A nanobody against an Aspergillus phospholipase/carboxylesterase, mutant by mutant

The target is a phospholipase/carboxylesterase from Aspergillus, and the site on it poses a mixed chemical problem: positively charged arginines and lysines sit right beside greasy leucine, isoleucine, valine and phenylalanine side chains. A binder has to answer the charge and cover the grease at the same time. The binder here is a nanobody. Structures and changes in binding alike are computed, and nothing has been measured.

Target sequence: MPGSKPYPAPLVIAPQRSDRHTHTLILLHGRGSNGERFGQVFLESTHIARRLPTVKFVFPTARKRRSTVLKRIPINQWFDNYSLEDPNTRTDLQVDGLEESIFVLRGLIDEEARLLNGEYSRVIIGGLSQGCATSVLCLLGGFPEDGEIKQLGGFIGMSGWLPFQREISRLLGSSKDESVTDDDDPFSHDDEDGEDVPGHVQAINHIRDILDLSAL
Starting nanobody sequence: QVQLQESGGGLVQAGGSLRLSCAASGTISGFYIQGWYRQAPGKEREFVATIMDNGDIDYADSVKGRFTISRDNAKNTVYLQMNSLKPEDTAVYYCAVFEFSLFSPPGDKLYWGQGTQVTVSS

Predicted structure:
């Protein structure tokens, strides 16, 4: 869904060398926080802006979403969770938020790459907790291409997890690259023979389907 | 550890007012949401009003314009002023604090008070 829903403005920290912008780091906060709080604590704790004086930092803020754990109060969260302790519980609740939040994150990535002369390899993403979960799923889904796949410059994860891990792991393990002669049953080969999809491509396409993106 | 104690509940006639208080003791991080919830018999606990440590306030639609949440930081106390009470406001009212961790996801914590009964008679 294109950006008809308002998101708060991100905290943006220009490169300390204001005459040089070589890279952008986009970092997503954890549940209940915001870009201002997370960004200020991150920069004060690490001193990384001074160490990387040509890097721009972008700390977006998730819109408020009703929290199941908190009995429907609205908090800044990228997606809703059923449990604080087990992110694999009721993962159906996560889909709408992940799709919407990743659409917004992809827009931020595209704009920052545009400012860097179209060089996606100069954009790094990541986050904390559910912000890490959101950004890693964005990374793994890749970018829709107009004939071309874009690679980001890197990823910084802090205390995160991979959403839909069980489903993704099953798809990775379903690869036909392990030749299994016991499965040579002629009645079980109903895939399209010339276009078998490797397990890792199946996993990426599953993620892209969740995100409402075209298959690769 | 955070301990929460509600007070101010009771029996009141429809159209009346009550003021609930929630005193917090113990250490709260500088990053949290405080609020009021209620639970009527046979229903799920629902949010009523919240106040973030930055001052942002939110209300359930059913109480907007009638209830006001406020905080006295010197006393570590959150209040819920309830005006124009209706019989459907009858419930046990719970105070809550949600404490967020900036760097550790297992550090997010939700604390509840024991609840105070509000009964609105017609």
């Amino acid at each position: 869904m294109p950006g008809s829903k308002p998101y708060p403005a991100p905290l943006v920290i220009a490169p300390q060398r204001s005459d040089r912008h070589t890279h952008t780091l986009i970092l997503l906060h954890g549940r209940g926080s915001n870009g201002e709080r997370f960004g200020q604590v991150f920069l004060e704790s690490t001193h990384i802006a001074r160490r990387l004086p040509t890097v721009k930092f972008v700390f977006p803020t998730a819109r408020k979403r009703r929290s199941t754990v908190l009995k429907r109060i609205p908090i800044n969260q990228w997606f809703d969770n059923y449990s604080l302790e087990d992110p694999n519980t009721r993962t159906d609740l996560q889909v709408d938020g992940l799709e919407e939040s990743i659409f917004v994150l992809r827009g931020l990535i595209d704009e920052e790459a545009r400012l860097l002369n179209g060089e996606y390899s100069r954009v790094i993403i990541g986050g904390l907790s559910q912000g890490c979960a959101t950004s890693v799923l964005c990374l793994l889904g890749g970018f829709p291409e107009d004939g071309e796949i874009k690679q980001l410059g890197g990823f910084i994860g802090m205390s995160g997890w991979l959403p839909f891990q069980r489903e993704i792991s099953r798809l990775l393990g379903s690869s036909k690259d392990e030749s299994v002669t016991d499965d040579d049953d002629p009645f079980s080969h109903d895939d399209e023979d010339g276009e078998d999809v490797p397990g890792h491509v199946q996993a990426i396409n599953h993620i892209r389907d969740i995100l409402d993106l075209s298959a690769l | 550890q955070v301990q929460l104690q509600e007070s101010g509940g009771g029996l009141v006639q429809a159209g009346g007012s009550l003021r609930l208080s929630c005193a917090a003791s113990g250490t709260i991080s500088g990053f949290y949401i405080q609020g009021w919830y209620r639970q009527a018999p046979g229903k799920e606990r629902e949010f009523v009003a919240t106040i973030m440590d930055n001052g942002d306030i939110d209300y359930a639609d059913s109480v907007k314009g009638r209830f006001t949440i406020s905080r006295d930081n010197a006393k570590n106390t959150v209040y819920l002023q309830m005006n124009s009470l209706k019989p459907e406001d009858t419930a046990v009212y719970y105070c809550a604090v949600f404490e967020f961790s900036l760097f550790s996801p297992p550090g997010d914590k939700l604390y509840w008070g024991q609840g105070t009964q509000v009964t609105v008679s017609s």

Both chains are numbered sequentially as shown, so the nanobody numbers follow no antibody scheme. In the starting model, two binder aspartates handle the charge: D53 in CDR2 forms a salt bridge with target R37, and D108 in CDR3 forms one with target R31. Binder F31 in CDR1 covers target G32, S33 and R37. In CDR3, binder F98 and F100 lie over target R31 and its neighbors, while L102 and F103 reach target V41. Binder I33, F47 and T50 gather around target I73, and framework Y37 rests on target L70 and K71. This is the first baseline. Each mutant is compared with the baseline of the moment and replaces it only if it is predicted to bind better.

The first mutant combines F31Y, D56E and D108T, written here as F31→Y + D56→E + D108→T. For binding to the target, the set is predicted to be inconsequential, and the baseline stays. Y31 keeps the contacts of F31 and adds a side-chain hydrogen bond to the backbone of target R31. E56, where D56 had no steady partner, forms a salt bridge with target K64. T108 gives up the salt bridge to target R31 and rests against target L84 instead. The new polar contacts probably offset the lost ion pair.

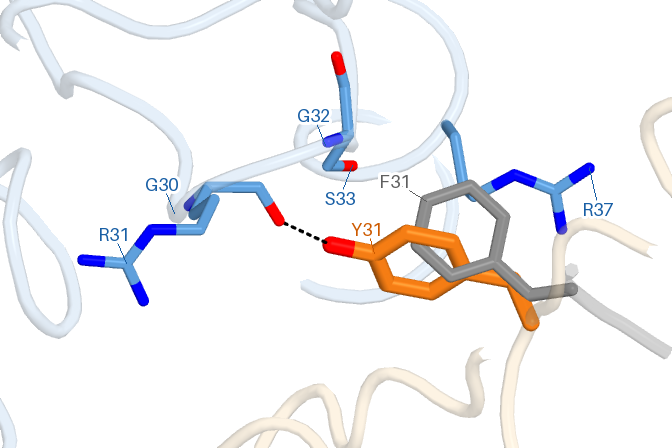
F31→Y in the binder, with the old side chain in gray, the new one in orange and target residues including R31, G32, S33 and R37 in blue. Each close-up shows one of several predicted models, with close polar atoms joined by dashes; some don't hold up in repeat predictions, and the text doesn't count them.

The next mutant joins G30→S in CDR1 to D58→V in CDR2. If both replacements are made, the binder is predicted to bind the target better, so this pair becomes the baseline. The contacts say little about why. Neither S30 nor V58 has a steady partner on the target, and D58 was only marginally near target P74. One possible reason is that D58 was a charge with no partner, which costs something to hold near a nonpolar proline. Elsewhere, binder D108 now also lies against target R31, while L110 loses target L70.

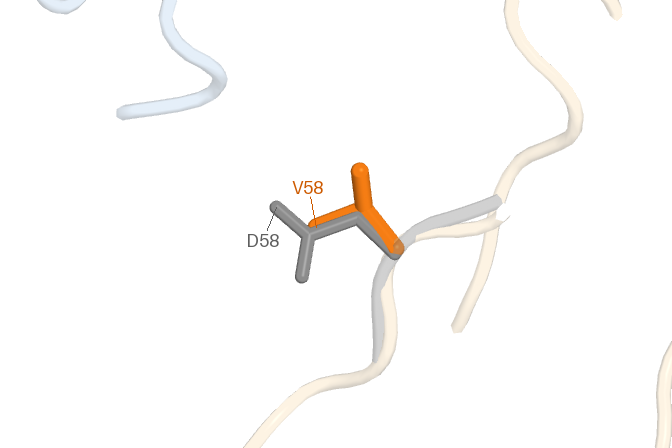
D58→V in the binder, with the old binder laid onto the new pose and no target residue close enough to be drawn.

Y32→L + S101→A changes one residue in CDR1 and one in CDR3. Introduced into the binder, the pair gives an affinity that is predicted to be compromised, and the baseline stays. Residue 32 has no steady target contact before or after. S101 had only marginal contact with target L128 and S129, and A101 has none. Binder F31 also loses target G32. These are small changes, and they do not really explain the result or show which replacement is responsible.

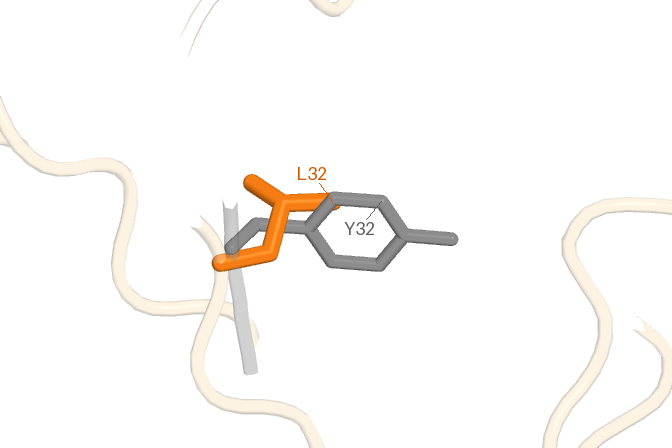
Y32→L in the binder, with no target residue close enough to be drawn.

S101→A + F103→L + P105→S stays within CDR3. With the baseline as reference, this mutant is predicted to keep affinity for the target level, and nothing is carried forward. A101 now rests on target L128. F103 had spread over target V41, F42, S45, T46 and M158, whereas L103 keeps only F42. Residue 105 has no steady contact either way. A better-placed alanine may make up for the smaller side chain at 103.

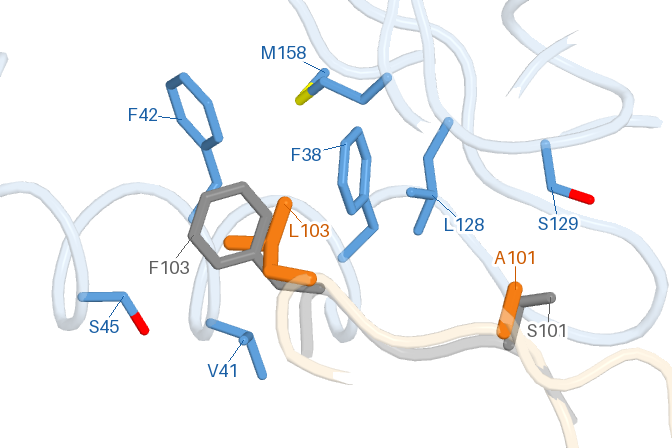
F103→L and S101→A in the binder, beside target residues including V41, F42, L128 and M158.

F31→Y + T50→F + F100→N touches all three CDRs. Relative to the baseline, it is predicted to weaken the association with the target, so the baseline stays. Y31 keeps target S33 and R37 but loses G32, and F50 still meets target I73, as T50 did. N100 gains a side-chain hydrogen bond to the backbone of target R31 but gives up the contact F100 made across R31 and G32. A likely reason is that a small polar side chain cannot replace the broad aromatic face of phenylalanine.

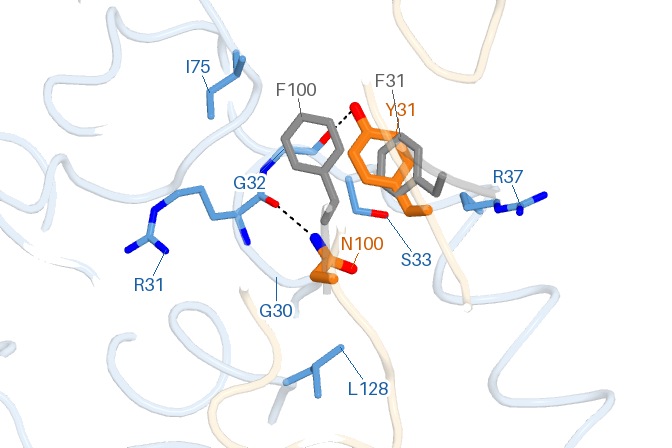
F31→Y and F100→N in the binder, near target residues including R31, G32, S33 and R37.

I33→Y + D108→K + L110→Q comes next. Checked computationally, it looks like a severe binder downgrade, and the baseline stays. The modelled pose is different. Y33 finds side-chain hydrogen bonds to the backbone of target G32 and N76, and Q110 loses the light contacts L110 had with target V69, L70 and L84. K108 ends up against target L84, with the salt bridge to target R31 gone. Putting a positive charge where a negative one had paired with an arginine is the likeliest problem, though the replacements were made together.

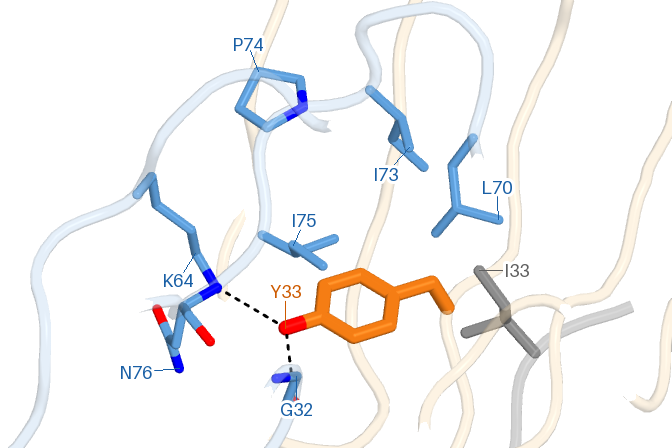
I33→Y in the binder, near target residues including G32, I73, I75 and N76.

S101→E + D108→L + L110→I is another CDR3 set. For binding to the target, it is predicted to be very harmful, and the baseline stays. The model does not settle on a reliable placement, so there are no new contacts to interpret. What can be said is that L108 has no charge with which to hold target R31, which may contribute.

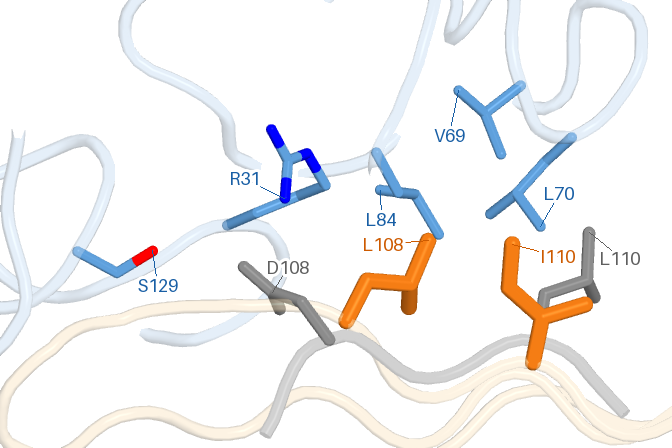
D108→L and L110→I in the binder, laid onto the earlier design's pose near target residues including R31, L70 and L84.

Y32→L + M52→Y pairs CDR1 with CDR2. If these replacements are made, the binder is predicted to bind the target equally well, and the baseline stays. L32 now reaches target G32 and I75. Y52 keeps the contact M52 had with target I73 and adds a side-chain hydrogen bond to the backbone of target P74. Against that, binder F31 loses target G32, S33 and R37, though F100 picks up S33 and R37. Gains and losses seem to cancel.

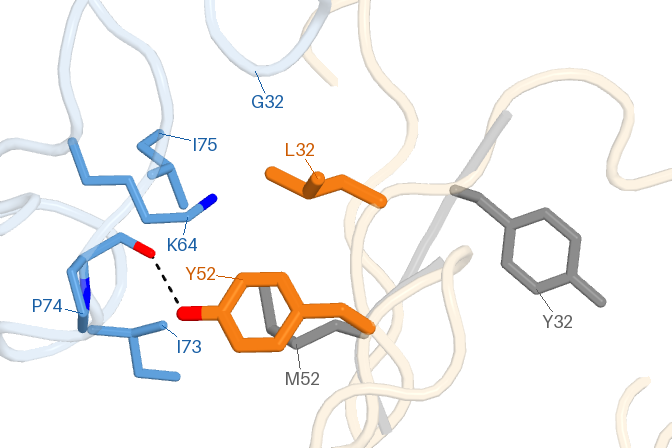
M52→Y and Y32→L in the binder, near target residues including G32, I73, P74 and I75.

F31→M + F98→Y + D108→T follows. Introduced into the binder, the set gives an affinity that is predicted to be badly compromised, and the baseline stays. The pose shifts. M31 loses target G32, Y98 loses target R31, and T108 trades its salt bridge with R31 for contact with target L84. A salt bridge from binder D56 to target K64 does not rescue it. Losing the ion pair along with aromatic contact is a plausible cause, since D108→T was tolerated in different company.

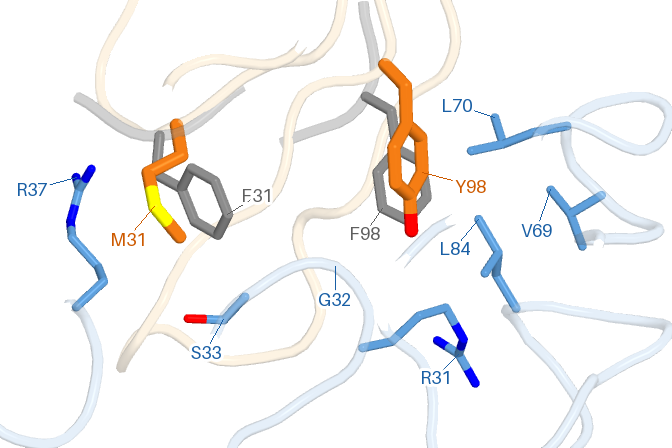
F98→Y and F31→M in the binder, near target residues including R31, G32, R37 and L70.

F31→Y + F100→M + D108→N revisits the same region. With the baseline as reference, it is predicted to lower affinity for the target sharply, and the baseline stays. Y31 keeps only target R37, M100 keeps G32 but loses R31, and N108 has just marginal contact with R31 and L84. Asparagine is close to aspartate in size but carries no charge, so the lost salt bridge probably matters.

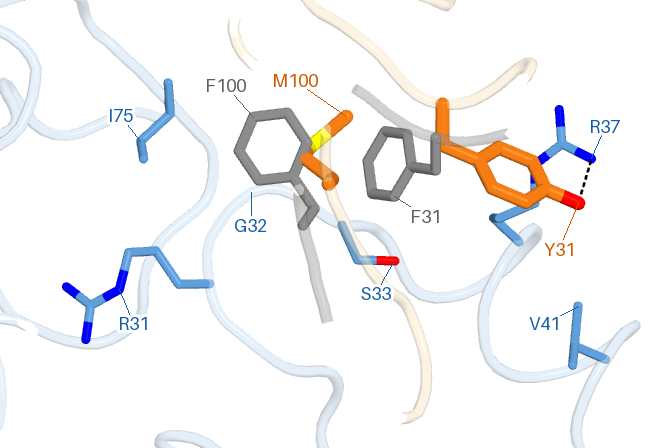
F31→Y and F100→M in the binder, near target residues including R31, G32, S33 and R37.

F31→K + F100→L + D108→Y changes those three positions again. Relative to the baseline, it is predicted to weaken the association with the target greatly, and the baseline stays. Again no placement is reliable enough to read contacts from. K31 would bring a positive charge to a place where F31 lay against target R37, and repulsion there is a reasonable suspicion.

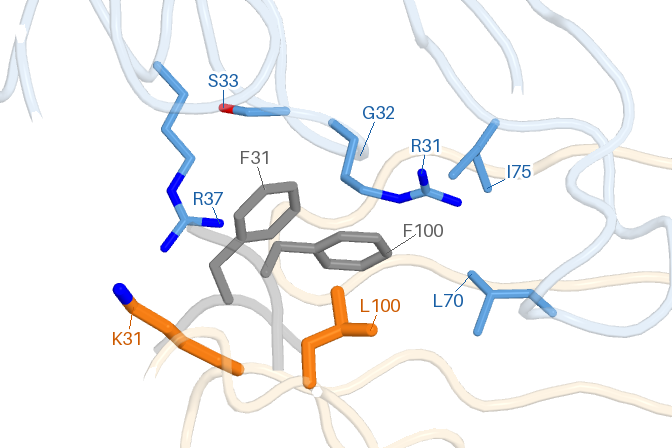
F31→K and F100→L in the binder, near target residues including R31, G32, S33 and R37.

S101→A + L102→T + F103→L returns to the tip of CDR3. Checked computationally, it looks like a binder upgrade, and it becomes the new baseline. A101 rests on target L128, and L103 holds V41 and F42 with a smaller side chain than F103. L102 had lain against target R37, while T102 only grazes L128. Binder L110 regains target L70, though F31 loses G32. The alanine and leucine were merely neutral alongside P105→S, so L102→T may help, perhaps by removing a greasy side chain from beside an arginine, but no mutant isolates it.

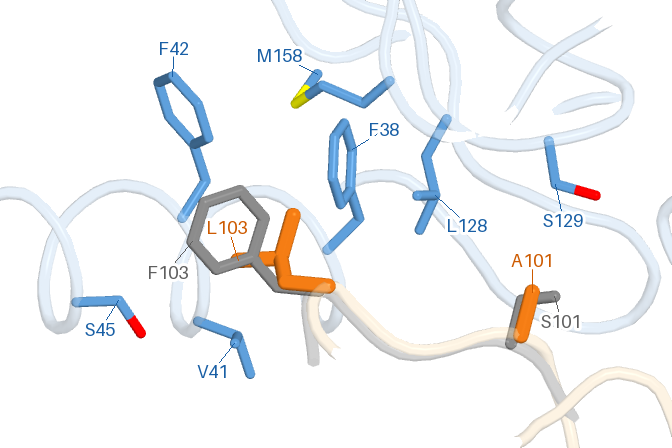
F103→L and S101→A in the binder, beside target residues including V41, F42, L128 and M158.

M52→Y + V58→Y + F98→L is built on that baseline. For binding to the target, it is predicted to be beneficial, and it is carried forward. Y52 and Y58 make only marginal contacts, Y52 with target G32, P74 and I75, and Y58 with K64. L98 keeps target L70 but lets go of R31. Binder F31 regains G32 and I33 meets L70, while Y37 moves from L70 to I73. Leucine against leucine is a good nonpolar match, which may be part of the gain.

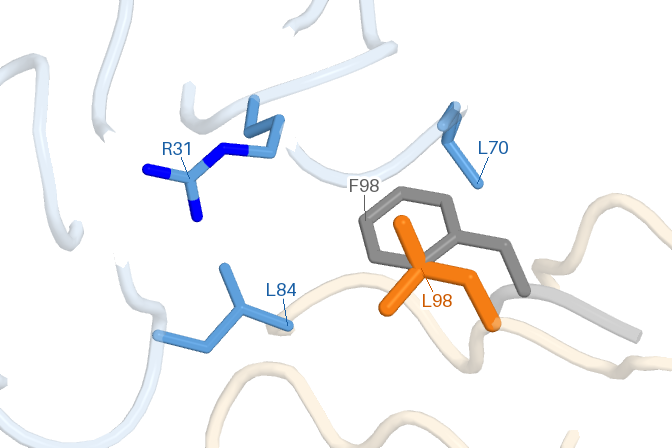
F98→L in the binder, near target R31, L70 and L84.

L98→F + T102→D reverses one of those replacements and adds a charge. If both are made, the binder is predicted to bind the target much worse, and the baseline stays. F98 recovers target R31 while keeping L70. D102 forms a hydrogen bond with target S33 but also lies against F38 and L128, the pose shifts, and binder F31 loses G32 and S33. A charged side chain against nonpolar ones is the likelier culprit, because F98 was already present in earlier baselines.

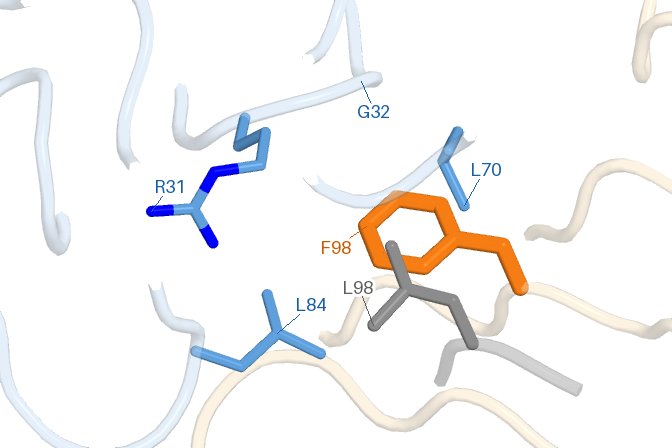
L98→F in the binder, near target R31, G32, L70 and L84.

Y58→N + L103→F tests one position in CDR2 and one in CDR3. Introduced into the binder, the pair gives an affinity that is predicted to be conserved, so the baseline stays. N58 loses the marginal contact with target K64. F103 covers target F38, V41, F42 and M158, more than L103 does, and binder Y37 regains L70. The extra contact brings no predicted gain, perhaps because leucine already satisfies this greasy spot.

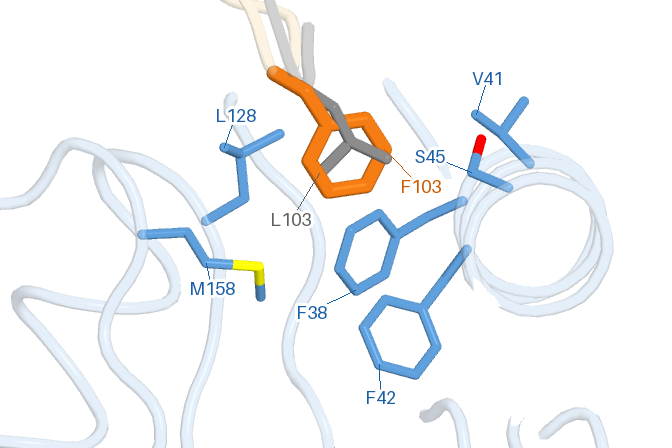
L103→F in the binder, beside target residues including F38, V41, F42 and M158.

The best design is therefore the baseline that carries G30→S, M52→Y, D58→Y, F98→L, S101→A, L102→T and F103→L. It is predicted to bind far better than the starting nanobody.

Final nanobody sequence: QVQLQESGGGLVQAGGSLRLSCAASGTISSFYIQGWYRQAPGKEREFVATIYDNGDIYYADSVKGRFTISRDNAKNTVYLQMNSLKPEDTAVYYCAVLEFATLSPPGDKLYWGQGTQVTVSS

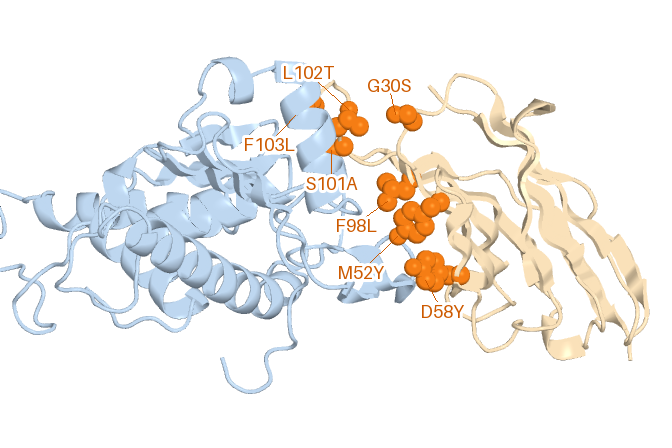
The whole final complex, with the target in pale blue, the binder in pale orange and the side chains that differ from the start as orange spheres.

What this target wants, as far as the predictions go, is negative charge for its arginines and well-fitted nonpolar side chains around them. Binder D108 faces target R31 and is best left as aspartate: threonine was neutral once, but every other set that replaced D108 fell far behind. Binder D53 pairs with target R37 throughout, though it was never varied. Positions 31 and 100 favor phenylalanine. Tyrosine at 31 can be tolerated, while methionine or lysine there, and asparagine, methionine or leucine at 100, appear only in losing sets. Position 98 favors a nonpolar side chain facing target L70, with leucine in the best design. Position 103 accepts leucine or phenylalanine against target V41 and F42. Small residues suit 101 and 102, where an acid came with large losses. Position 58 does without its aspartate, and valine, tyrosine and asparagine all serve. The things to avoid are positive charge near the arginines, acids against the greasy patch, and polar substitutes for the key aromatics. Because the replacements were always made in groups, these remain leanings, not settled rules.